The surface that the binder covers on its target, a Roadblock/LAMTOR2 domain-containing protein from Saccharomycetaceae, consists of one face of a helix together with neighbouring loops and strand residues. The binder is a 68-residue minibinder with three helices. All structures and binding effects described here are computed estimates, which only experiments could confirm.

Target sequence: MTMLHSTNIKQLLQRTLEPTHTPVSTYQIQSAVLVSRKSGSIVSFVTNSVSKVPSNDSINNLKMMALLTKEKWSEDEQDPKAQATKSCYHVTINTPDSGSAASSSQTTSRIYTFELEDLHTCVAQIPGSDLLLLLIGDSSYPHGLLVMRLKSALGAFQDVYGYKLD

Starting binder sequence: MTEEEKEKYLKKLEEIELELEYLKNLPPPKGVDDNEDLEKYLKFVRKAKEAAKNGDYSYYEEFLDFFQ

A model of the two together, with the target as the first chain:
């Protein structure tokens, strides 16, 4: 998919939030956000329906989180020491090669965890693209669990791999 | 560790175990193989929980590295 459809993107983000509603789950993702890695602008987002209806103050806070996350991501992508810390997880994503149904390729993605404004966040670049995928959980959400949710979400966004913003 | 800290640690291990078991039982996302990482963390959490039940809290620091 080379064109970014807002409805399809919202659906992918919504599915990222939804798998946590079992009777035994104690951890809830608050927001899933798609951010420009170049500007920090929010391209699309969804927020958990348990929270209040978004207000201007809530949206401004989300814009602040997106900008801070993009700035920290940019710094860490240029810093090998940051990439070697416990806050950076390395995950393998398998994708089918175009032109052959029998082959696949592997890519390694970096997922960073940050603690911003008493919230647990994690972020990764959607492979080859100008987009960052950001998940936000509360301070009780274990970083490792949030990372596994982001890894799963990256797989769901394969049609967006390589997408470039203008 | 105080007795309160030990109790909180054990409770958190149980909560994380249940969450990882739930995630492992979901259909895997297309093109991403999560089972190896989920098995790795679930194995660690179960090992840490069993050790803590026997009075062995040596996995506490590694637990914080993964799940704090």

Each candidate is made from the running best and compared with it, beginning with the starting design. A replacement is carried forward only where this is stated.

The first candidate carries Asp34Met in the binder's second helix, where the aspartate lies against target Lys151 and forms a salt bridge with it. Per the model, the replacement probably boosts affinity greatly, and this candidate becomes the running best. Met34 keeps the contact with Lys151 and also reaches target Met148 and Ser152. Binder Asp37 gains contact with Met148, while binder Val32 leaves target Gly155. A flexible nonpolar side chain covering this part of the helix is plausibly worth more than the salt bridge it displaces.

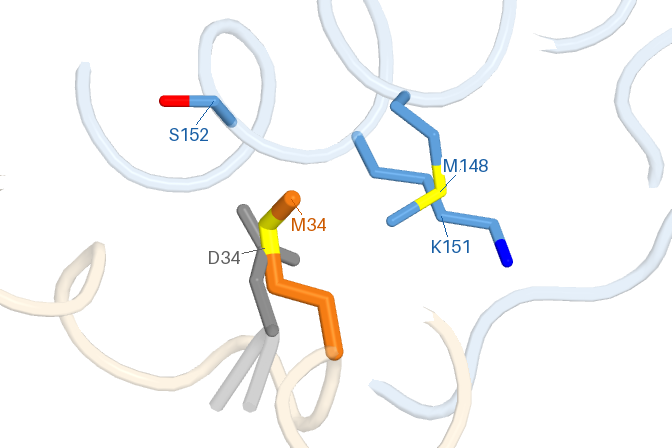
Asp34Met, with the old side chain in gray, the new one in orange, and target Met148, Lys151 and Ser152 in blue. In every panel, a dashed line is a polar contact in that particular model; the description keeps to bonds found in a majority of the models.

Val32Asp alters the loop between the binder's first two helices, where the valine rests on target Lys151 and Leu154. Against the running best, it is predicted to make a much poorer binder. The pose shifts, Asp32 only grazes target Asn94, and binder Gly31 loses its backbone hydrogen bond to that residue. A carboxylate is costly to withdraw from water and is probably ill suited to the hydrocarbon surface that valine covers.

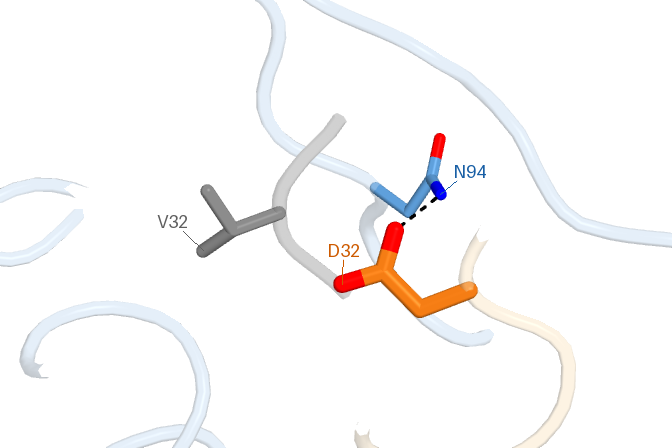
Val32Asp beside target Asn94, with the old binder superposed on the new pose.

In the same loop, Pro29Ala replaces a proline that sits against target Ser152. When it is applied, binding should weaken sharply. Ala29 touches target Gly155 instead, and the backbone hydrogen bond between binder Asp33 and target Thr92 disappears. Proline restricts backbone rotation, so it may hold the loop in a shape that meets both the helix and the strand of the target.

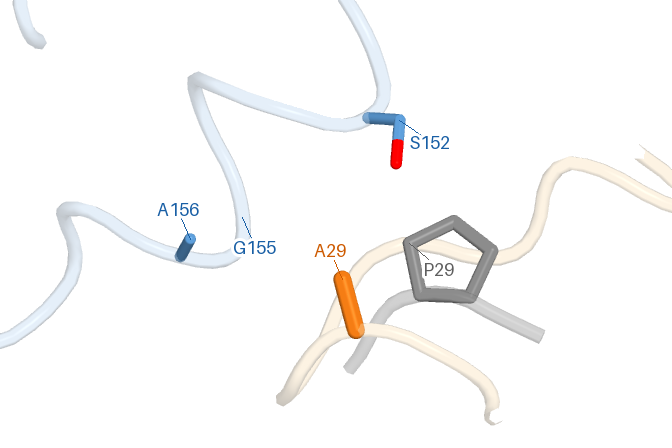
Pro29Ala with target Ser152, Gly155 and Ala156.

Leu26Gly removes a loop side chain that only brushes target Thr20. The model suggests a large fall in affinity. Gly26 has no persistent target contact, binder Tyr22 loses Thr20, and the bond from binder Asp33 to target Thr92 is again absent. Since the leucine touches so little of the target, its contribution may lie in shaping the loop, which glycine would loosen.

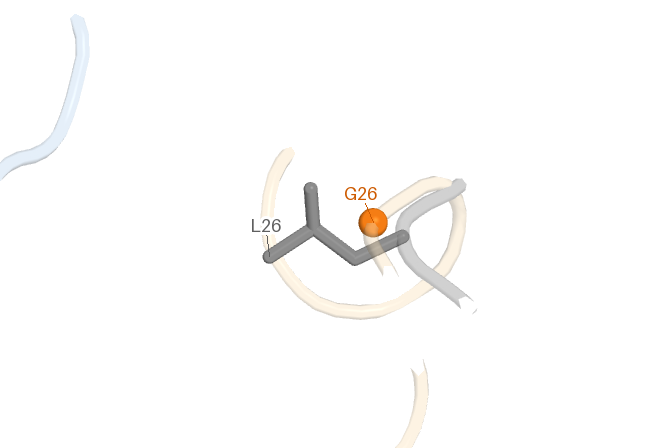
Leu26Gly, with the old binder superposed on the new pose and no target residue near enough to draw.

Gln68Thr changes the binder's C-terminal residue, which lightly touches target Lys86, His120, Tyr141, Pro142 and His143. Relative to the running best, the candidate is predicted to be a poorer binder. Thr68 retains only a glancing contact with His143. Binder Phe67 loses target Gly144, although binder Glu19 gains a salt bridge to target Arg149. The shorter, branched threonine probably cannot span the surface available to glutamine.

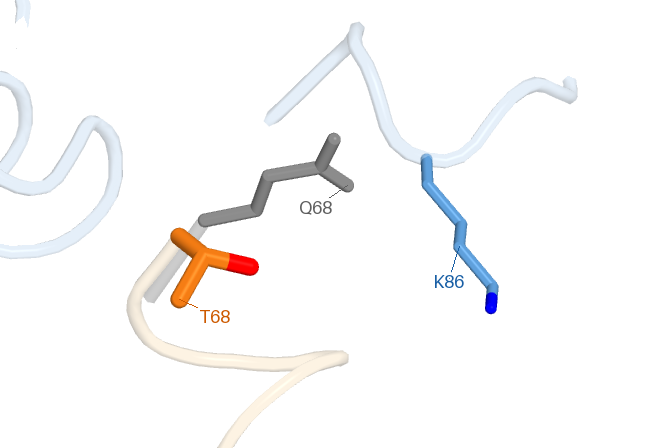
Gln68Thr with target Lys86.

Phe66Trp enlarges an aromatic residue of the third helix whose backbone is hydrogen-bonded to that of target Gly144. With this replacement, binding is expected to persist essentially unchanged, and the running best keeps its phenylalanine. Trp66 makes the same hydrogen bond. The tolerance is consistent with a contact that belongs to the main chain and can be made with either ring attached.

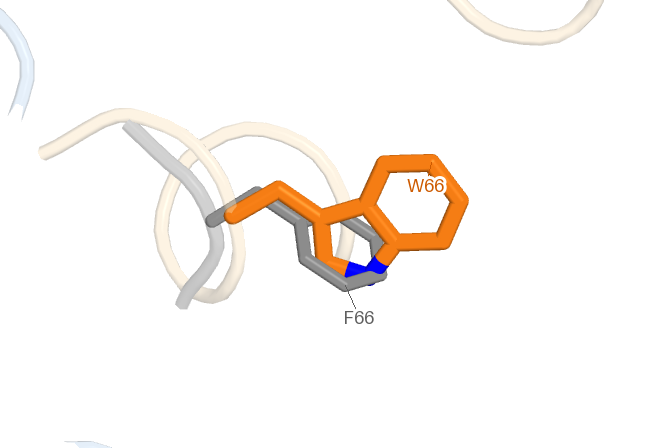
Phe66Trp, with no target residue near enough to draw.

Glu19Lys reverses a charge in the first helix, where the glutamate forms a hydrogen bond with target Ser25 and lies against Tyr27 and Leu145. According to the model, affinity probably drops steeply. The candidate cannot be placed reliably on the target, so no new contacts can be assigned. Lysine's side chain cannot accept hydrogen bonds, and its positive charge may be unwelcome near target Arg149.

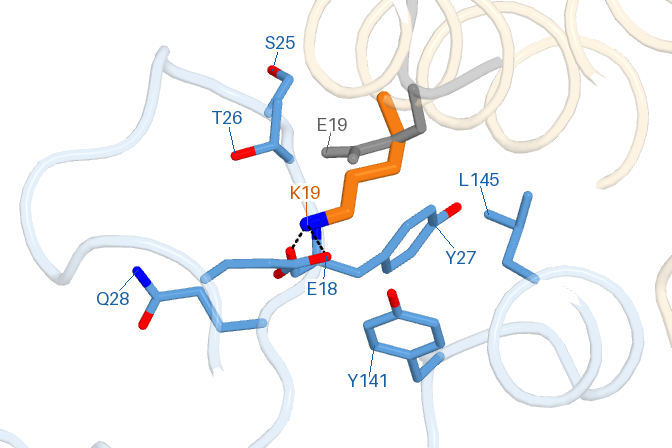
Glu19Lys with target Glu18, Ser25, Thr26, Tyr27, Gln28, Tyr141 and Leu145.

Gly31Asn adds a side chain to the loop residue whose backbone pairs with target Asn94. The candidate is predicted to bind about as well as the running best and is not carried forward. Asn31 preserves the pairing and reaches target Gln158 and Tyr161, forming hydrogen bonds with both. Binder Gln68 gains a backbone bond to target His143, while binder Pro29 loses target Ser152. New polar bonds often do little more than replace bonds to water, which may explain the lack of a net gain.

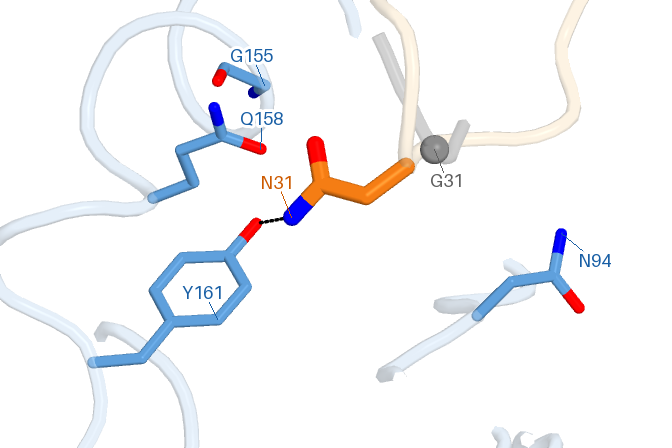
Gly31Asn with target Asn94, Gly155, Gln158 and Tyr161.

Tyr22Ser removes a first-helix ring that, in the running best, leans on target Thr20. When it is applied, association with the target should weaken severely. No dependable binding arrangement emerges. Serine retains a hydroxyl but has neither the reach nor the broad surface of tyrosine, suggesting that the ring helps seat this helix against the target loop.

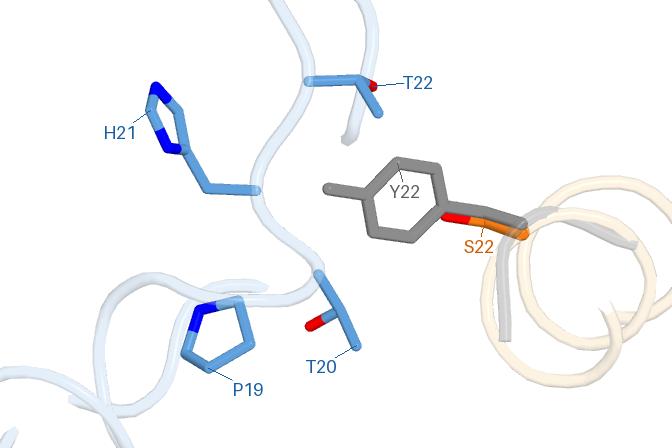
Tyr22Ser, superposed on the earlier design's pose, with target Pro19, Thr20, His21 and Thr22.

Glu19Gln puts a neutral amide in place of the carboxylate on the residue that meets target Ser25, Tyr27 and Leu145. Per the model, this probably lowers affinity by a wide margin. Gln19 still bonds to Ser25 and touches Leu145, but no longer lies against Tyr27. Because glutamine is close to glutamate in shape, and lysine also fares badly, the negative charge itself appears to matter here.

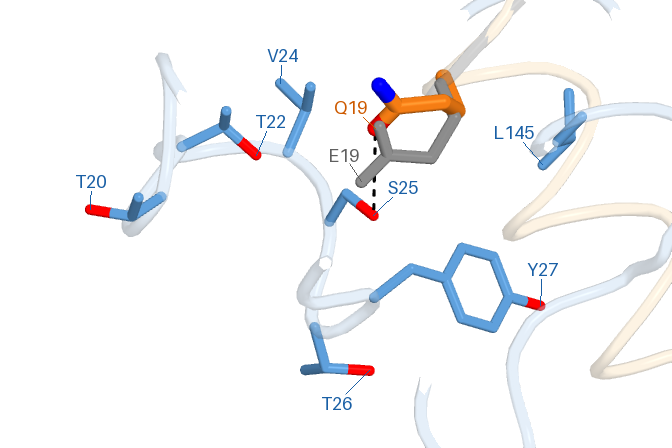
Glu19Gln with target Thr20, Thr22, Val24, Ser25, Thr26, Tyr27 and Leu145.

Lys30Arg exchanges one basic residue for another at a loop position whose backbone forms a hydrogen bond with target Gln158. Against the running best, the prediction is a far poorer binder. Its placement on the target is uncertain, and the original backbone contact does not explain so large an effect from a conservative replacement.

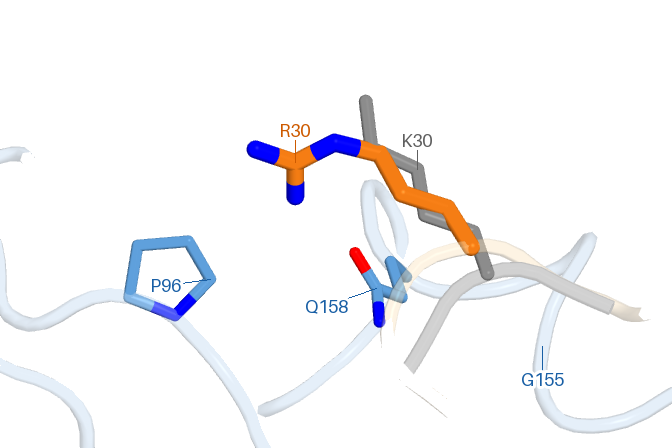
Lys30Arg, superposed on the earlier design's pose, with target Pro96, Gly155 and Gln158.

Leu38Lys introduces a charge in the second helix, where the leucine rests against target Met148. With lysine in place, binding should become much weaker. The model settles on no reliable complex. Leu38 joins binder Met34 and Tyr41 around Met148, and an ammonium group would probably be costly to bury in this largely nonpolar cluster.

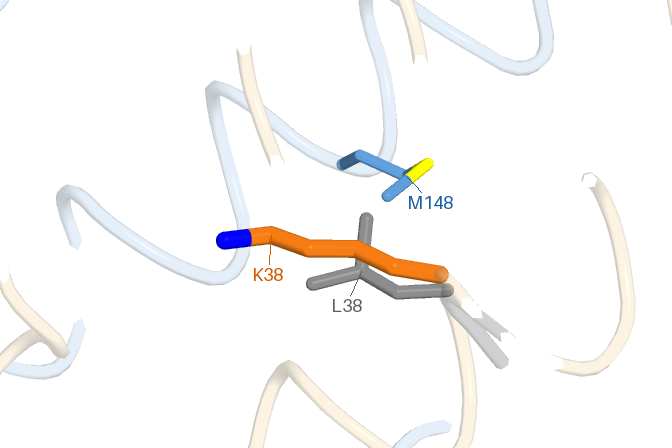
Leu38Lys with target Met148.

Leu20Lys makes the same exchange in the first helix, at a leucine that contacts target Leu145. The computed effect is a large loss of affinity. Here too the bound position is unresolved. The likely cause is the loss of a hydrophobic contact between the leucines, although disturbed packing within the binder could contribute.

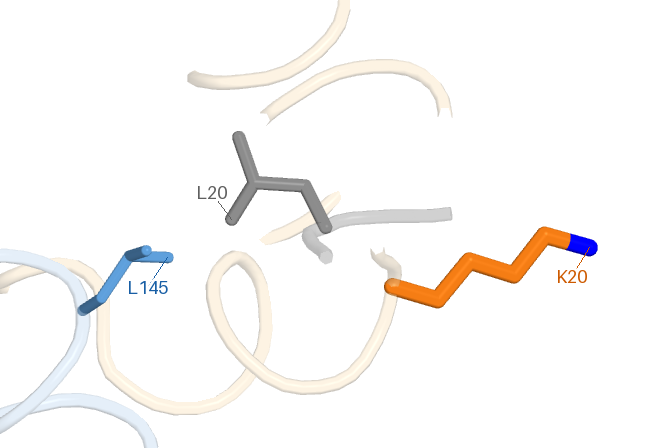
Leu20Lys, superposed on the earlier design's pose, with target Leu145.

One helical turn further along, Leu23Ser shortens a side chain that touches target Thr20 in the running best. The candidate is predicted to be a much poorer binder, and it has no well-defined position on the target. A small polar residue probably leaves a gap where leucine supplies nonpolar bulk, and serine is also less favourable in a helix.

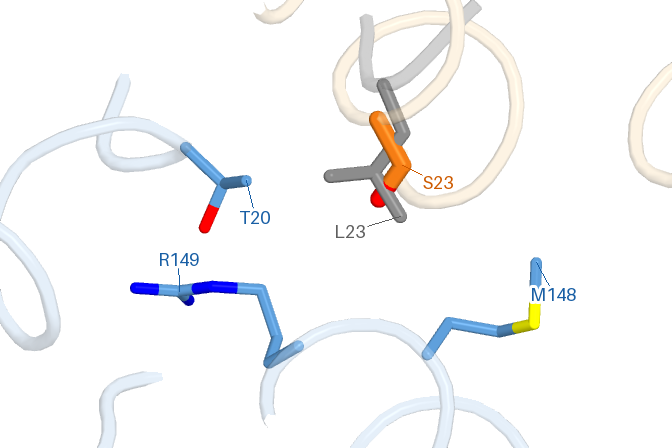
Leu23Ser, superposed on the earlier design's pose, with target Thr20, Met148 and Arg149.

Asp37Tyr replaces a second-helix aspartate that touches target Met148 and forms a salt bridge with Lys151. When it is applied, the hold on the target should weaken greatly. No trustworthy structure of the complex is obtained. The ring may crowd the site, and with Met34 already present, the replacement also deprives Lys151 of its remaining acidic partner on the binder. This candidate cannot separate the two effects.

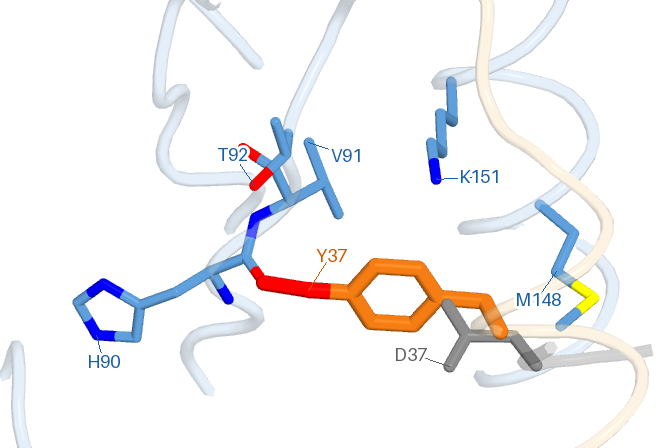
Asp37Tyr with target His90, Val91, Thr92, Met148 and Lys151.

Leu26Phe places an aromatic ring at the loop position where leucine skims target Thr20. Per the model, affinity probably falls sharply, and the binder's placement becomes unreliable. As glycine is also unfavourable, the position seems to need leucine's particular size and shape. Its faint target contact accounts for neither result.

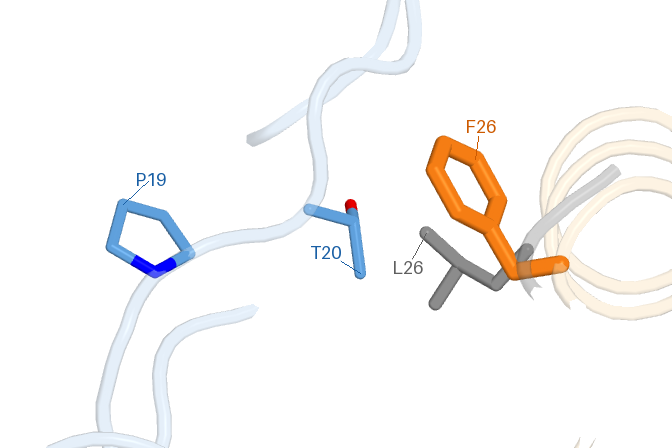
Leu26Phe with target Pro19 and Thr20.

Phe63His alters a third-helix residue that has no lasting contact with the target. Against the running best, it is predicted to give a better binder, and it is carried forward. His63 makes no lasting contact either, but its neighbours rearrange. The backbones of binder Glu62 and Asp65 gain hydrogen bonds to target Lys86 and Tyr89, respectively, and binder Phe66 settles against target Gly144. Meanwhile Asp65 loses its salt bridge to Lys86, and binder Phe67 leaves target Pro142 and Gly144. The benefit is presumably indirect, with the smaller, more polar ring changing how the end of the helix sits.

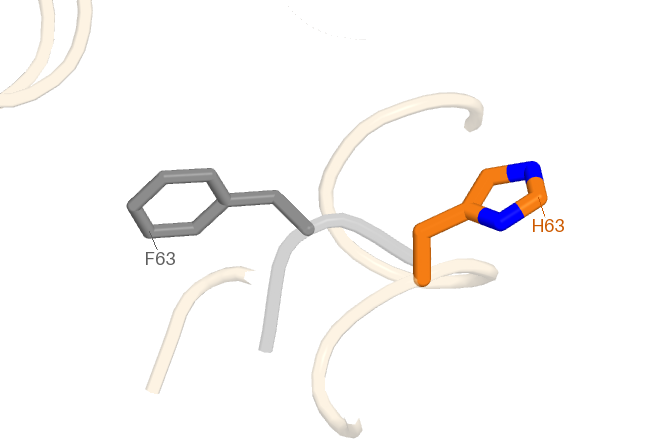
Phe63His, with the old binder superposed on the new pose and no target residue near enough to draw.

The best design overall combines Asp34Met and Phe63His and is predicted to bind far better than the starting design, through a confidently modelled interface.

Final binder sequence: MTEEEKEKYLKKLEEIELELEYLKNLPPPKGVDMNEDLEKYLKFVRKAKEAAKNGDYSYYEEHLDFFQ

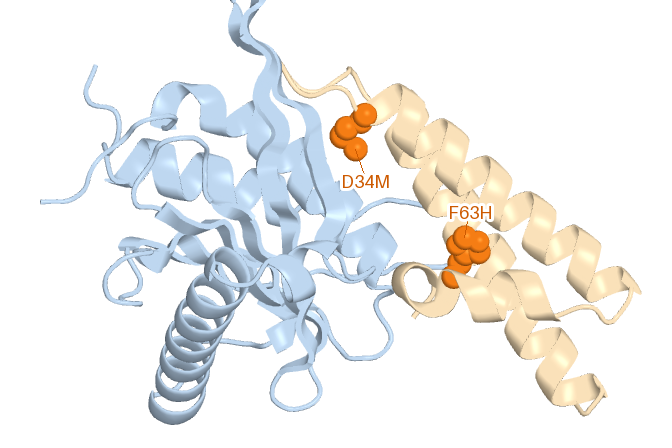
The final complex, with the target in pale blue, the binder in pale orange, and the side chains introduced by Asp34Met and Phe63His as orange spheres.

Taken together, the predictions favour a binder that covers the target helix with nonpolar side chains: Leu20 against target Leu145, and Met34 and Leu38, alongside Tyr41, around target Met148. They also favour acidic residues at particular sites, with binder Asp37 paired to target Lys151 and binder Glu19 beside target Tyr27 and Leu145, where in the final design it bonds to target Thr20. Nearby, the bulk of binder Tyr22 and Leu23 is preferred to serine.

In the binder's loop, the predictions favour keeping Leu26, Pro29 and Lys30, with nonpolar Val32 against target Lys151 and Leu154 and the backbones of Gly31 and Asp33 paired with target Asn94 and Thr92. The binder's C-terminal region engages largely through its backbone, and does better in the model with histidine at position 63 and glutamine at 68. Asparagine at 31 and tryptophan at 66 are tolerated without predicted gain. The changes to avoid, on this computed evidence, are charges at nonpolar positions 20, 32 and 38, loss of the acids at 19 and 37, small polar residues at 22 and 23, and replacements likely to reshape the loop.